# Designing a minibinder for a DUF559 domain-containing protein

The target is a DUF559 domain-containing protein, or possibly one domain of it. Its binding site spans two helical stretches and a loop, mixing charged side chains with nonpolar patches.

Target sequence: MPVYIPSRYLGSLNIESKAKVPTKTQSDIKKAHAKLQARIQRNLIGLPPYEQEYLFHPSRKWRMDYAWPDSKLALEVHGGHHTKGRHTRGLGFANDREKMNEAQLLGWIVIEVTTDNIPQMRGWIEHALDIRNGDQ

Starting binder, 73 residues: DEDYRDLLYNYRYLRRRGSSREEIRRYFRQYFYGYYGAAAGKPYYYNYYDESQFSPEERRAFDRKIDDFLRAQ

Folding the sequences together gives this model.
Amino acid sequence: MPVYIPSRYLGSLNIESKAKVPTKTQSDIKKAHAKLQARIQRNLIGLPPYEQEYLFHPSRKWRMDYAWPDSKLALEVHGGHHTKGRHTRGLGFANDREKMNEAQLLGWIVIEVTTDNIPQMRGWIEHALDIRNGDQ
Amino acid sequence: DEDYRDLLYNYRYLRRRGSSREEIRRYFRQYFYGYYGAAAGKPYYYNYYDESQFSPEERRAFDRKIDDFLRAQ
Repeated sequence: MPVYIPSRYLGSLNIESKAKVPTKTQSDIKKAHAKLQARIQRNLIGLPPYEQEYLFHPSRKWRMDYAWPDSKLALEVHGGHHTKGRHTRGLGFANDREKMNEAQLLGWIVIEVTTDNIPQMRGWIEHALDIRNGDQ
Repeated sequence: DEDYRDLLYNYRYLRRRGSSREEIRRYFRQYFYGYYGAAAGKPYYYNYYDESQFSPEERRAFDRKIDDFLRAQ
């Protein structure tokens, strides 16, 4: 049975409309993003169906990269170039901390990985799902 | 390479939690279908790939890769 994969995240790089001069560079960014997404999803094989780019907050536009909403479980992926594009200081960093605090206060378990520990997420996610199943 | 490290880590994890050899083979089969399907530009479907998208020869090659990986462990 096929499982639908939302394409919204994969389409967030609107490269073709802007890529007149550095077409190779924009194509490389799109390929790297797609490759990371495929690697994450291969490591999620066997886990329950998930949502991507999930809006979890009632009043803020914060999105989780991956979510199991019925279990209030989220997965956030911090890639190398993605990490460099995220502000490590200032408002971007503070906004990320607010996002994680508010997620926790709304009852979410948030699992965070970098490219260095992606395969470890299976154990963490299964553990979190077991916690939620034990609560039910 | 990162694919091999991911497969090895997941294999060890599945073994530690008590997964059967058949459960591990199903995981690896789905892994290779997804990996090669994505590389060929086919749609990547979470937790499912239509194996009929691959020839019998391609499917046997995947099973050989799985067998080789499992023997090396």

The binder's first helix faces target Arg39, Arg42, Asn43 and the stretch from Pro119 to Glu126. Its second helix meets target Arg42 and Ile45, and the following loop reaches target Gln41 and Leu47 through Tyr50.

All structures and outcomes here are computed, not measured. Each design mutates the binder and is compared with the parent sequence, the best one so far.

## Design 1

Binder Asn10 hydrogen-bonds to target Asn43 and Arg122, while binder Tyr27 rests on target Ile45. What does N10R+Y27R do?

Prediction: The pair is predicted to weaken binding greatly and is dropped. No reliable bound arrangement emerges. Adding two positive charges near the target's arginines may cause repulsion, but neither mutation is tested alone.

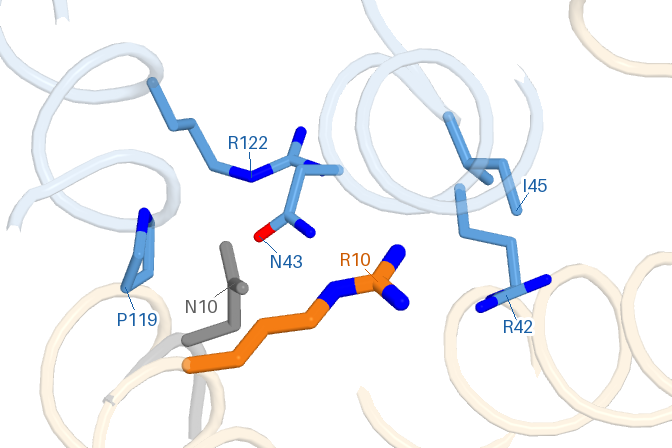
N10R near target Asn43 and Arg122, with the old side chain gray, the new one orange and target residues blue. The close-ups each come from a single predicted structure, whose polar contacts are dashed; the text follows the consensus of the predictions, so the two can differ.

## Design 2

Binder Glu2 forms a salt bridge with target Arg39, and binder Tyr35 lies against target Arg42. How does E2K+Y35E fare?

Prediction: It comes out far behind in the prediction, and the parent sequence stays. Its placement is too uncertain to read contacts from. Reversing a salt-bridge charge and removing an aromatic surface could each contribute.

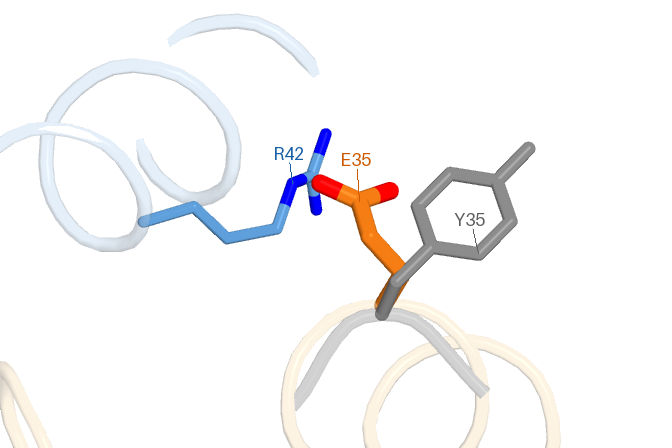
Y35E beside target Arg42.

## Design 3

Gly34, in the binder's second helix, has no lasting target contact. Tyr46, in its loop, touches target Pro48, Pro49 and Tyr50 and hydrogen-bonds to the Pro48 backbone. What follows from G34A+Y46N?

Prediction: This design is expected to be a stronger binder and becomes the parent sequence. The binder shifts, bringing Ala34 against target Arg42. Asn46 still touches target Pro49 and Tyr50 and now hydrogen-bonds to the Tyr50 backbone, while binder Asn47 also reaches Tyr50. Alanine may steady the helix and the loop may fit better, but the credit cannot be divided.

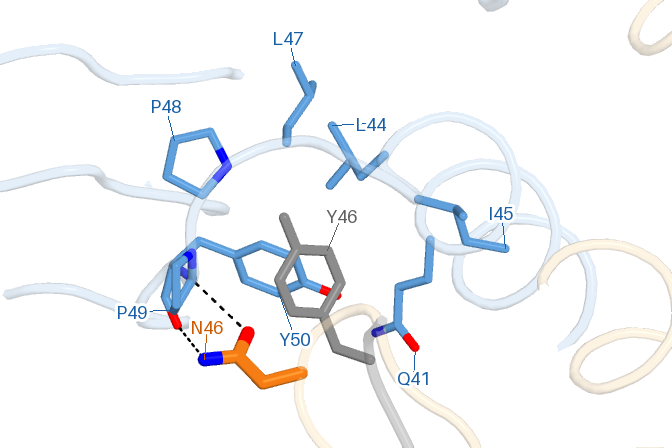
Y46N with target Pro48, Pro49 and Tyr50.

## Design 4

Binder Tyr31 leans on target Arg42. Binder Asn47 hydrogen-bonds to the backbone of target Leu47 and touches target Tyr50. What is the effect of Y31K+N47L?

Prediction: The mutations are predicted to weaken binding sharply and are discarded. No dependable complex is modelled. Lysine may be repelled by target Arg42, and leucine lacks asparagine's polar amide.

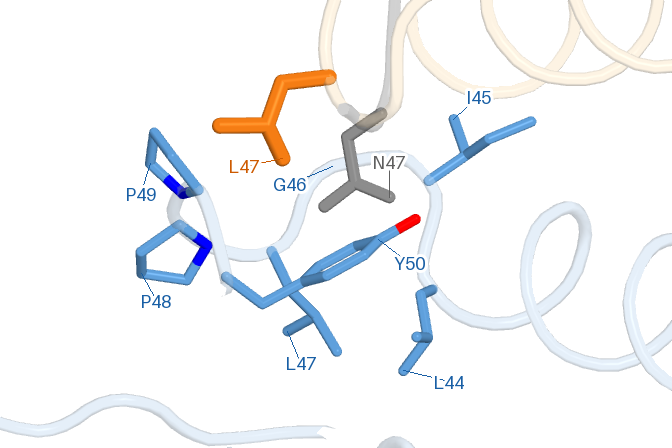
N47L beside the target loop around Leu47 and Tyr50.

## Design 5

Lys65, in the binder's third helix, makes no consistent target contact. What happens when K65E reverses its charge?

Prediction: Predicted binding is about the same, so the parent sequence stays. Glu65 touches target Pro6, while binder Tyr44 loses target Gln41. Charge here seems to matter little.

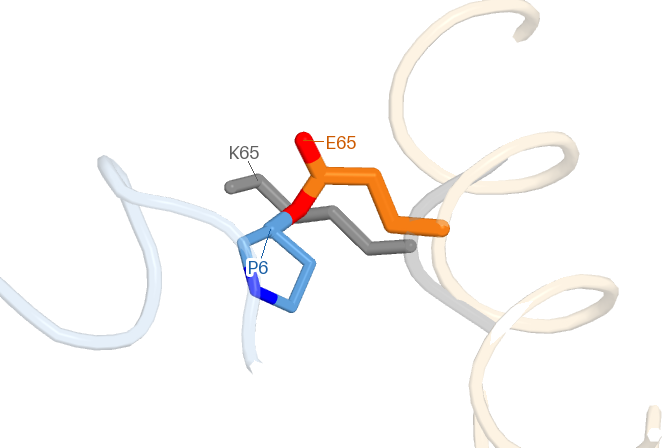
K65E near target Pro6.

## Design 6

Binder Tyr9 sits on target Pro119 and Gln120. Binder Asn46 touches target Pro49 and Tyr50 and bonds to the latter's backbone. Where does Y9F+N46H land?

Prediction: It comes out level in the prediction and is not kept. Phe9 preserves both contacts, suggesting that the hydroxyl is dispensable. His46 has no stable contact, and binder Asn47 loses its bond to target Leu47, so these loop interactions may not be essential.

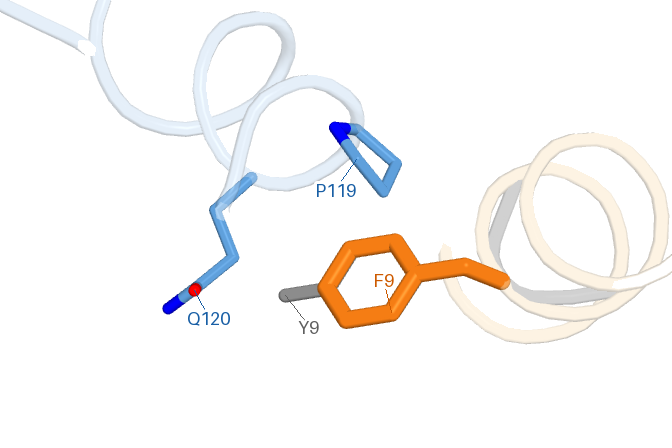
Y9F with target Pro119 and Gln120.

## Design 7

Binder Tyr9 covers target Pro119 and Gln120, and binder Tyr27 covers target Ile45. How does Y9F+Y27R compare?

Prediction: It is expected to be a weaker binder and is set aside. Phe9 keeps its contacts, but Arg27 leaves target Ile45 and lies near the like-charged target Arg122. Binder Ala34 gains target Ile45, while binder Asn46 stops packing against target Tyr50. Since Y9F appears tolerated in design 6, Y27R is the likelier cause, consistent with design 1.

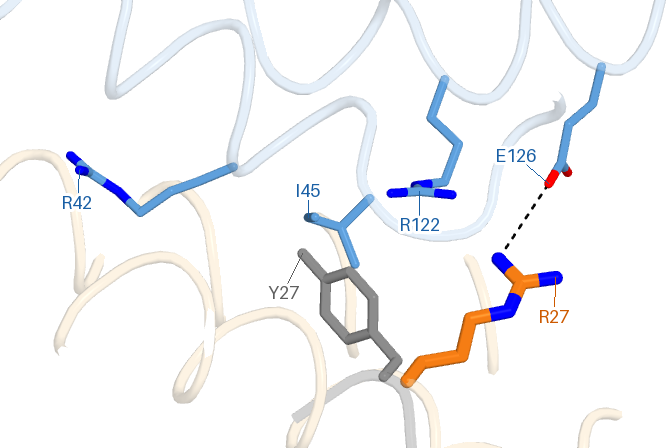
Y27R among target Arg42, Ile45, Arg122 and Glu126.

## Design 8

Leu14, in the binder's first helix, only grazes target Arg122. Phe62, in its third, has no regular target contact. What does L14F+F62Y bring?

Prediction: The pair is predicted to strengthen binding, and both mutations enter the parent sequence. The binder repositions, with Phe14 against target Arg122 and Tyr62 still out of contact. An aromatic face suits arginine's flat, charged end, making Phe14 a plausible but unproven source of the gain.

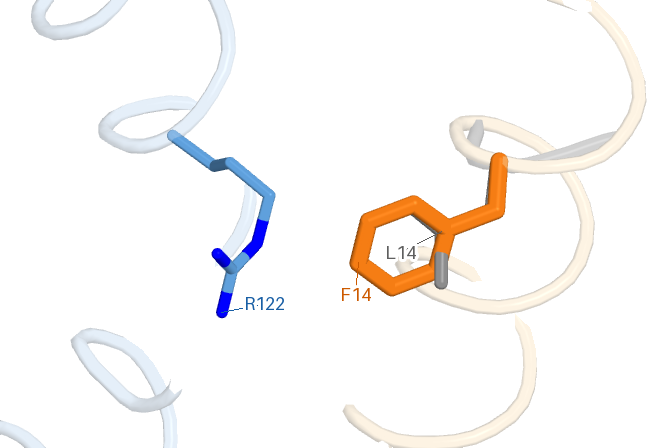
L14F beside target Arg122.

## Design 9

Binder Tyr13 touches target Arg122, Gly123 and Glu126, hydrogen-bonding to the last. Binder Phe14 also meets target Arg122. What comes of Y13G+F14M?

Prediction: The design falls far behind in the prediction and is dropped. Neither new residue holds a target contact. The binder moves, its Asn10 loses the bond to target Arg122, and its Tyr27 trades target Ile45 for Arg122, with its Ala34 reaching Ile45. Removing both rings probably dismantles this patch, and glycine may also loosen the helix.

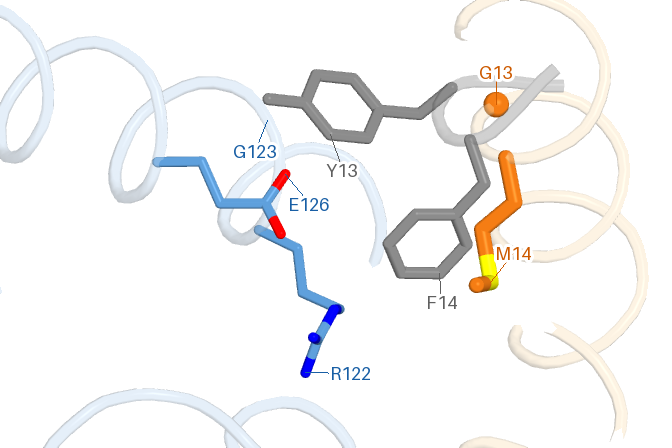
Y13G+F14M facing target Arg122, Gly123 and Glu126.

## Design 10

Neither Tyr48 in the binder's loop nor Lys65 in its third helix touches the target consistently. Does Y48E+K65E change anything?

Prediction: Expected binding is essentially unchanged, and the parent sequence stands. Neither glutamate finds a partner, and binder Asn47 loses target Ile45 as the binder shifts. Negative charge away from the site seems to offer little.

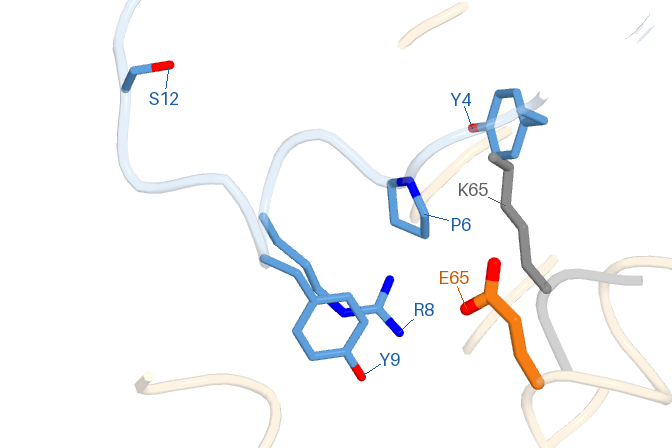
K65E near target Tyr4, Pro6, Arg8 and Tyr9.

## Design 11

Binder Asp1 just brushes target Leu10. Binder Asn47 now touches target Leu44, Ile45 and Tyr50 and bonds to the backbone of target Leu47. How does D1L+N47F perform?

Prediction: It is predicted to weaken binding and is not adopted. Leu1 makes no lasting contact. In a shifted arrangement, Phe47 lies on target Pro49 and Tyr50 without the hydrogen bond, and binder Asn46 loses Pro49. The ring may fit this loop less well than asparagine, though D1L could contribute.

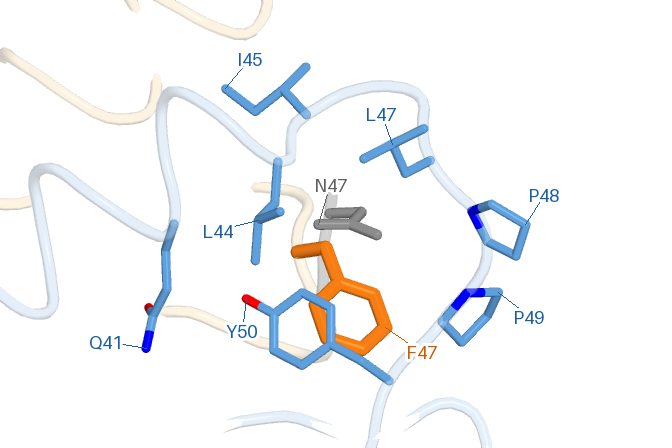
N47F by target Leu47, Pro49 and Tyr50.

## Design 12

Phe32, in the binder's second helix, has no persistent target contact. What does the added hydroxyl of F32Y do?

Prediction: Modelled binding stays much the same, as does the parent sequence. Tyr32 also lacks a target partner, which may explain the tie. The binder shifts, and its Asn47 loses target Ile45.

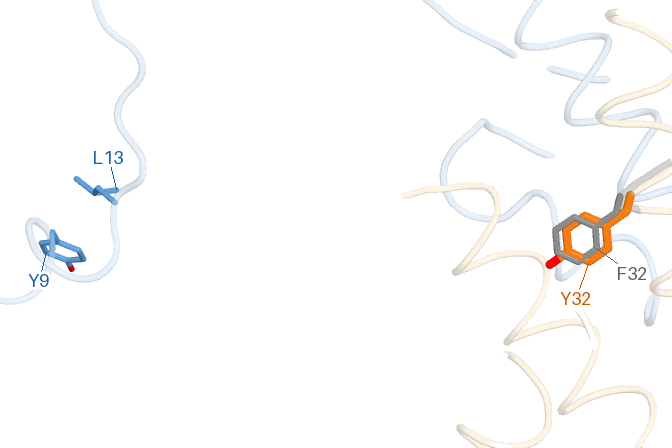
F32Y with target Tyr9 and Leu13.

## Design 13

Binder Asn10 bonds to target Asn43 and Arg122, while binder Asn47 sits against target Leu44, Ile45, Leu47 and Tyr50. What results from N10R+N47G?

Prediction: The design is expected to be a weaker binder and is discarded. Arg10 forms a salt bridge with target Glu126 but presses against positive target Arg122. Gly47 makes only a backbone hydrogen bond to target Gly46. As the binder moves, its Tyr27 gains target Arg122, its Asp6 loses target Pro119, and its Tyr13 loses target Arg122 and Gly123. The new salt bridge apparently cannot offset the disruption.

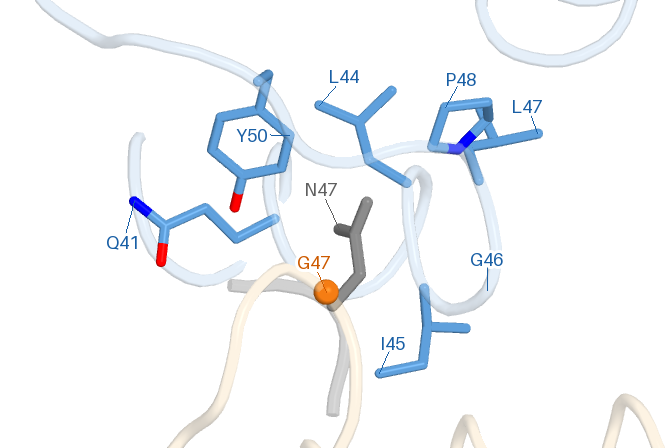
N47G beside target Ile45, Gly46, Leu47 and Tyr50.

## Design 14

Binder Phe32 and Tyr36, both in the second helix, lack steady target contacts. What about F32Y+Y36L?

Prediction: It comes out behind in the prediction, leaving the parent sequence in place. The binder shifts, but neither new residue engages the target. F32Y alone is neutral, which points to Y36L or the combination. The contacts do not explain the loss.

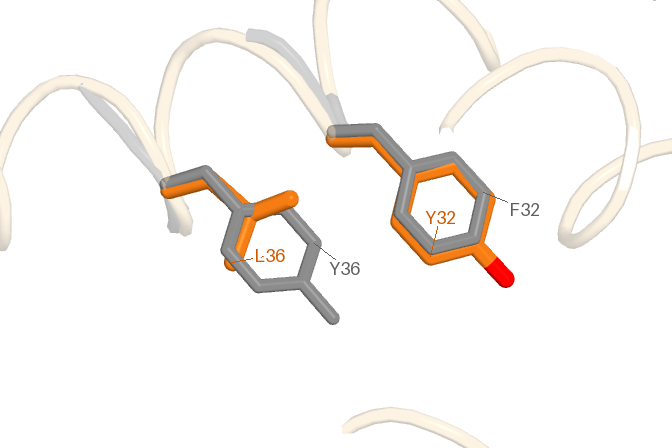
Y36L and F32Y, with no target residue close enough to draw.

## Design 15

Binder Tyr48 has no sustained target contact. How does Y48E fare alone?

Prediction: It roughly ties in the prediction and is not carried forward. Glu48 remains without a partner. The binder moves and its Tyr31 gains a hydrogen bond to target Arg42, with no evident benefit.

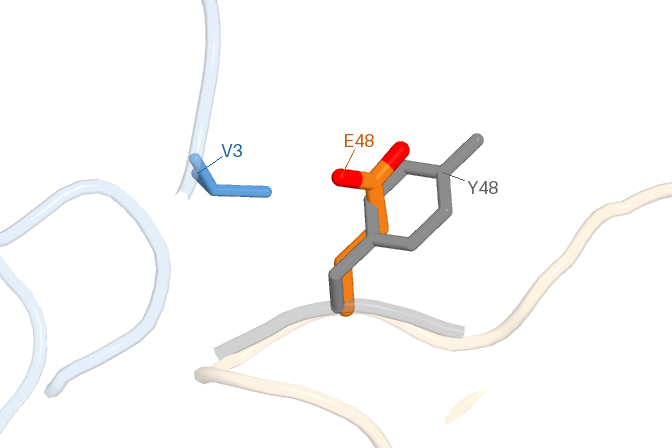
Y48E near target Val3.

## Design 16

Phe28, in the binder's second helix, makes no regular target contact. What is the outcome of F28I?

Prediction: The mutation is predicted to strengthen binding and is kept. Ile28 does not engage the target either. The binder shifts, and its Asn47 loses target Ile45. These contacts do not account for the gain, though altered packing within the binder might.

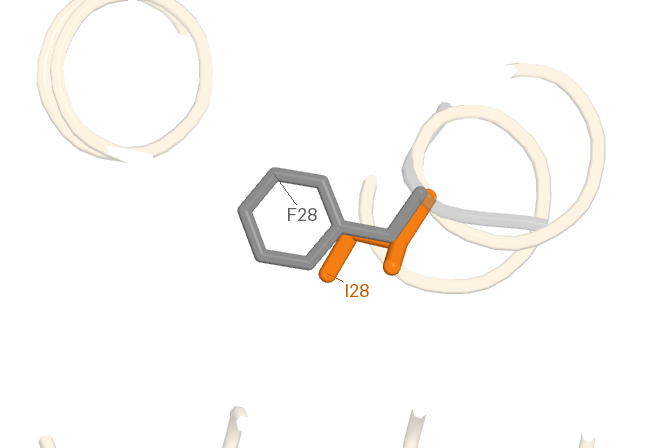
F28I, with no target residue close enough to draw.

## The best design

Design 16 is the best overall, carrying L14F+F28I+G34A+Y46N+F62Y. It is expected to be a much stronger binder than the starting sequence, and its interface is modelled with confidence.

Final sequence: DEDYRDLLYNYRYFRRRGSSREEIRRYIRQYFYAYYGAAAGKPYYNNYYDESQFSPEERRAYDRKIDDFLRAQ

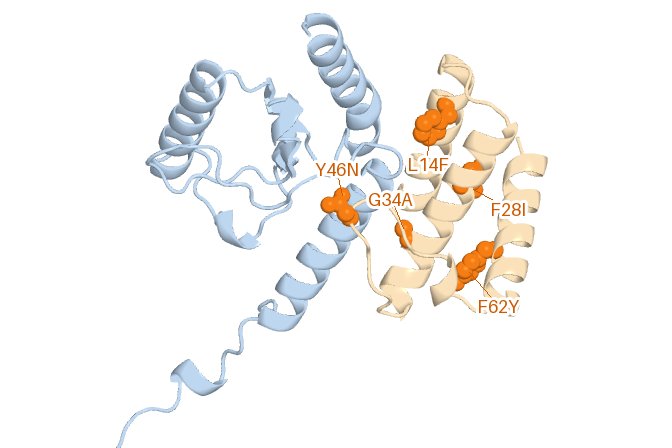
The final complex, with the target pale blue, the binder pale orange and side chains that differ from the start as orange spheres.

## What this target wants

On the binder's first helix, the predictions favor acidic Glu2 and Asp6 facing target Arg39, and Asp3 facing target Arg42. Neutral, polar Asn10 bridges target Asn43 and Arg122, while Arg17 pairs with target Glu126. Aromatic Tyr13 and Phe14 cover target Arg122, and either tyrosine or phenylalanine at position 9 appears to suit target Pro119 and Gln120.

On the second helix, the favored design sets Tyr27 and Gln30 against target Ile45, and Tyr31, small Ala34 and Tyr35 around target Arg42. In the binder's loop, Tyr44 meets target Gln41 and Tyr50, and two asparagines bond to the target backbone. Asn46 seems replaceable, whereas every design replacing Asn47 falls behind in the prediction. Outside the interface, isoleucine is favored over phenylalanine at binder position 28.

The predictions argue against positive charges at binder positions 2, 10, 27 and 31, near the target's arginines, and against removing the rings at 13, 14, 35 and 36. These warnings all come from paired mutations, so each position's own share remains uncertain.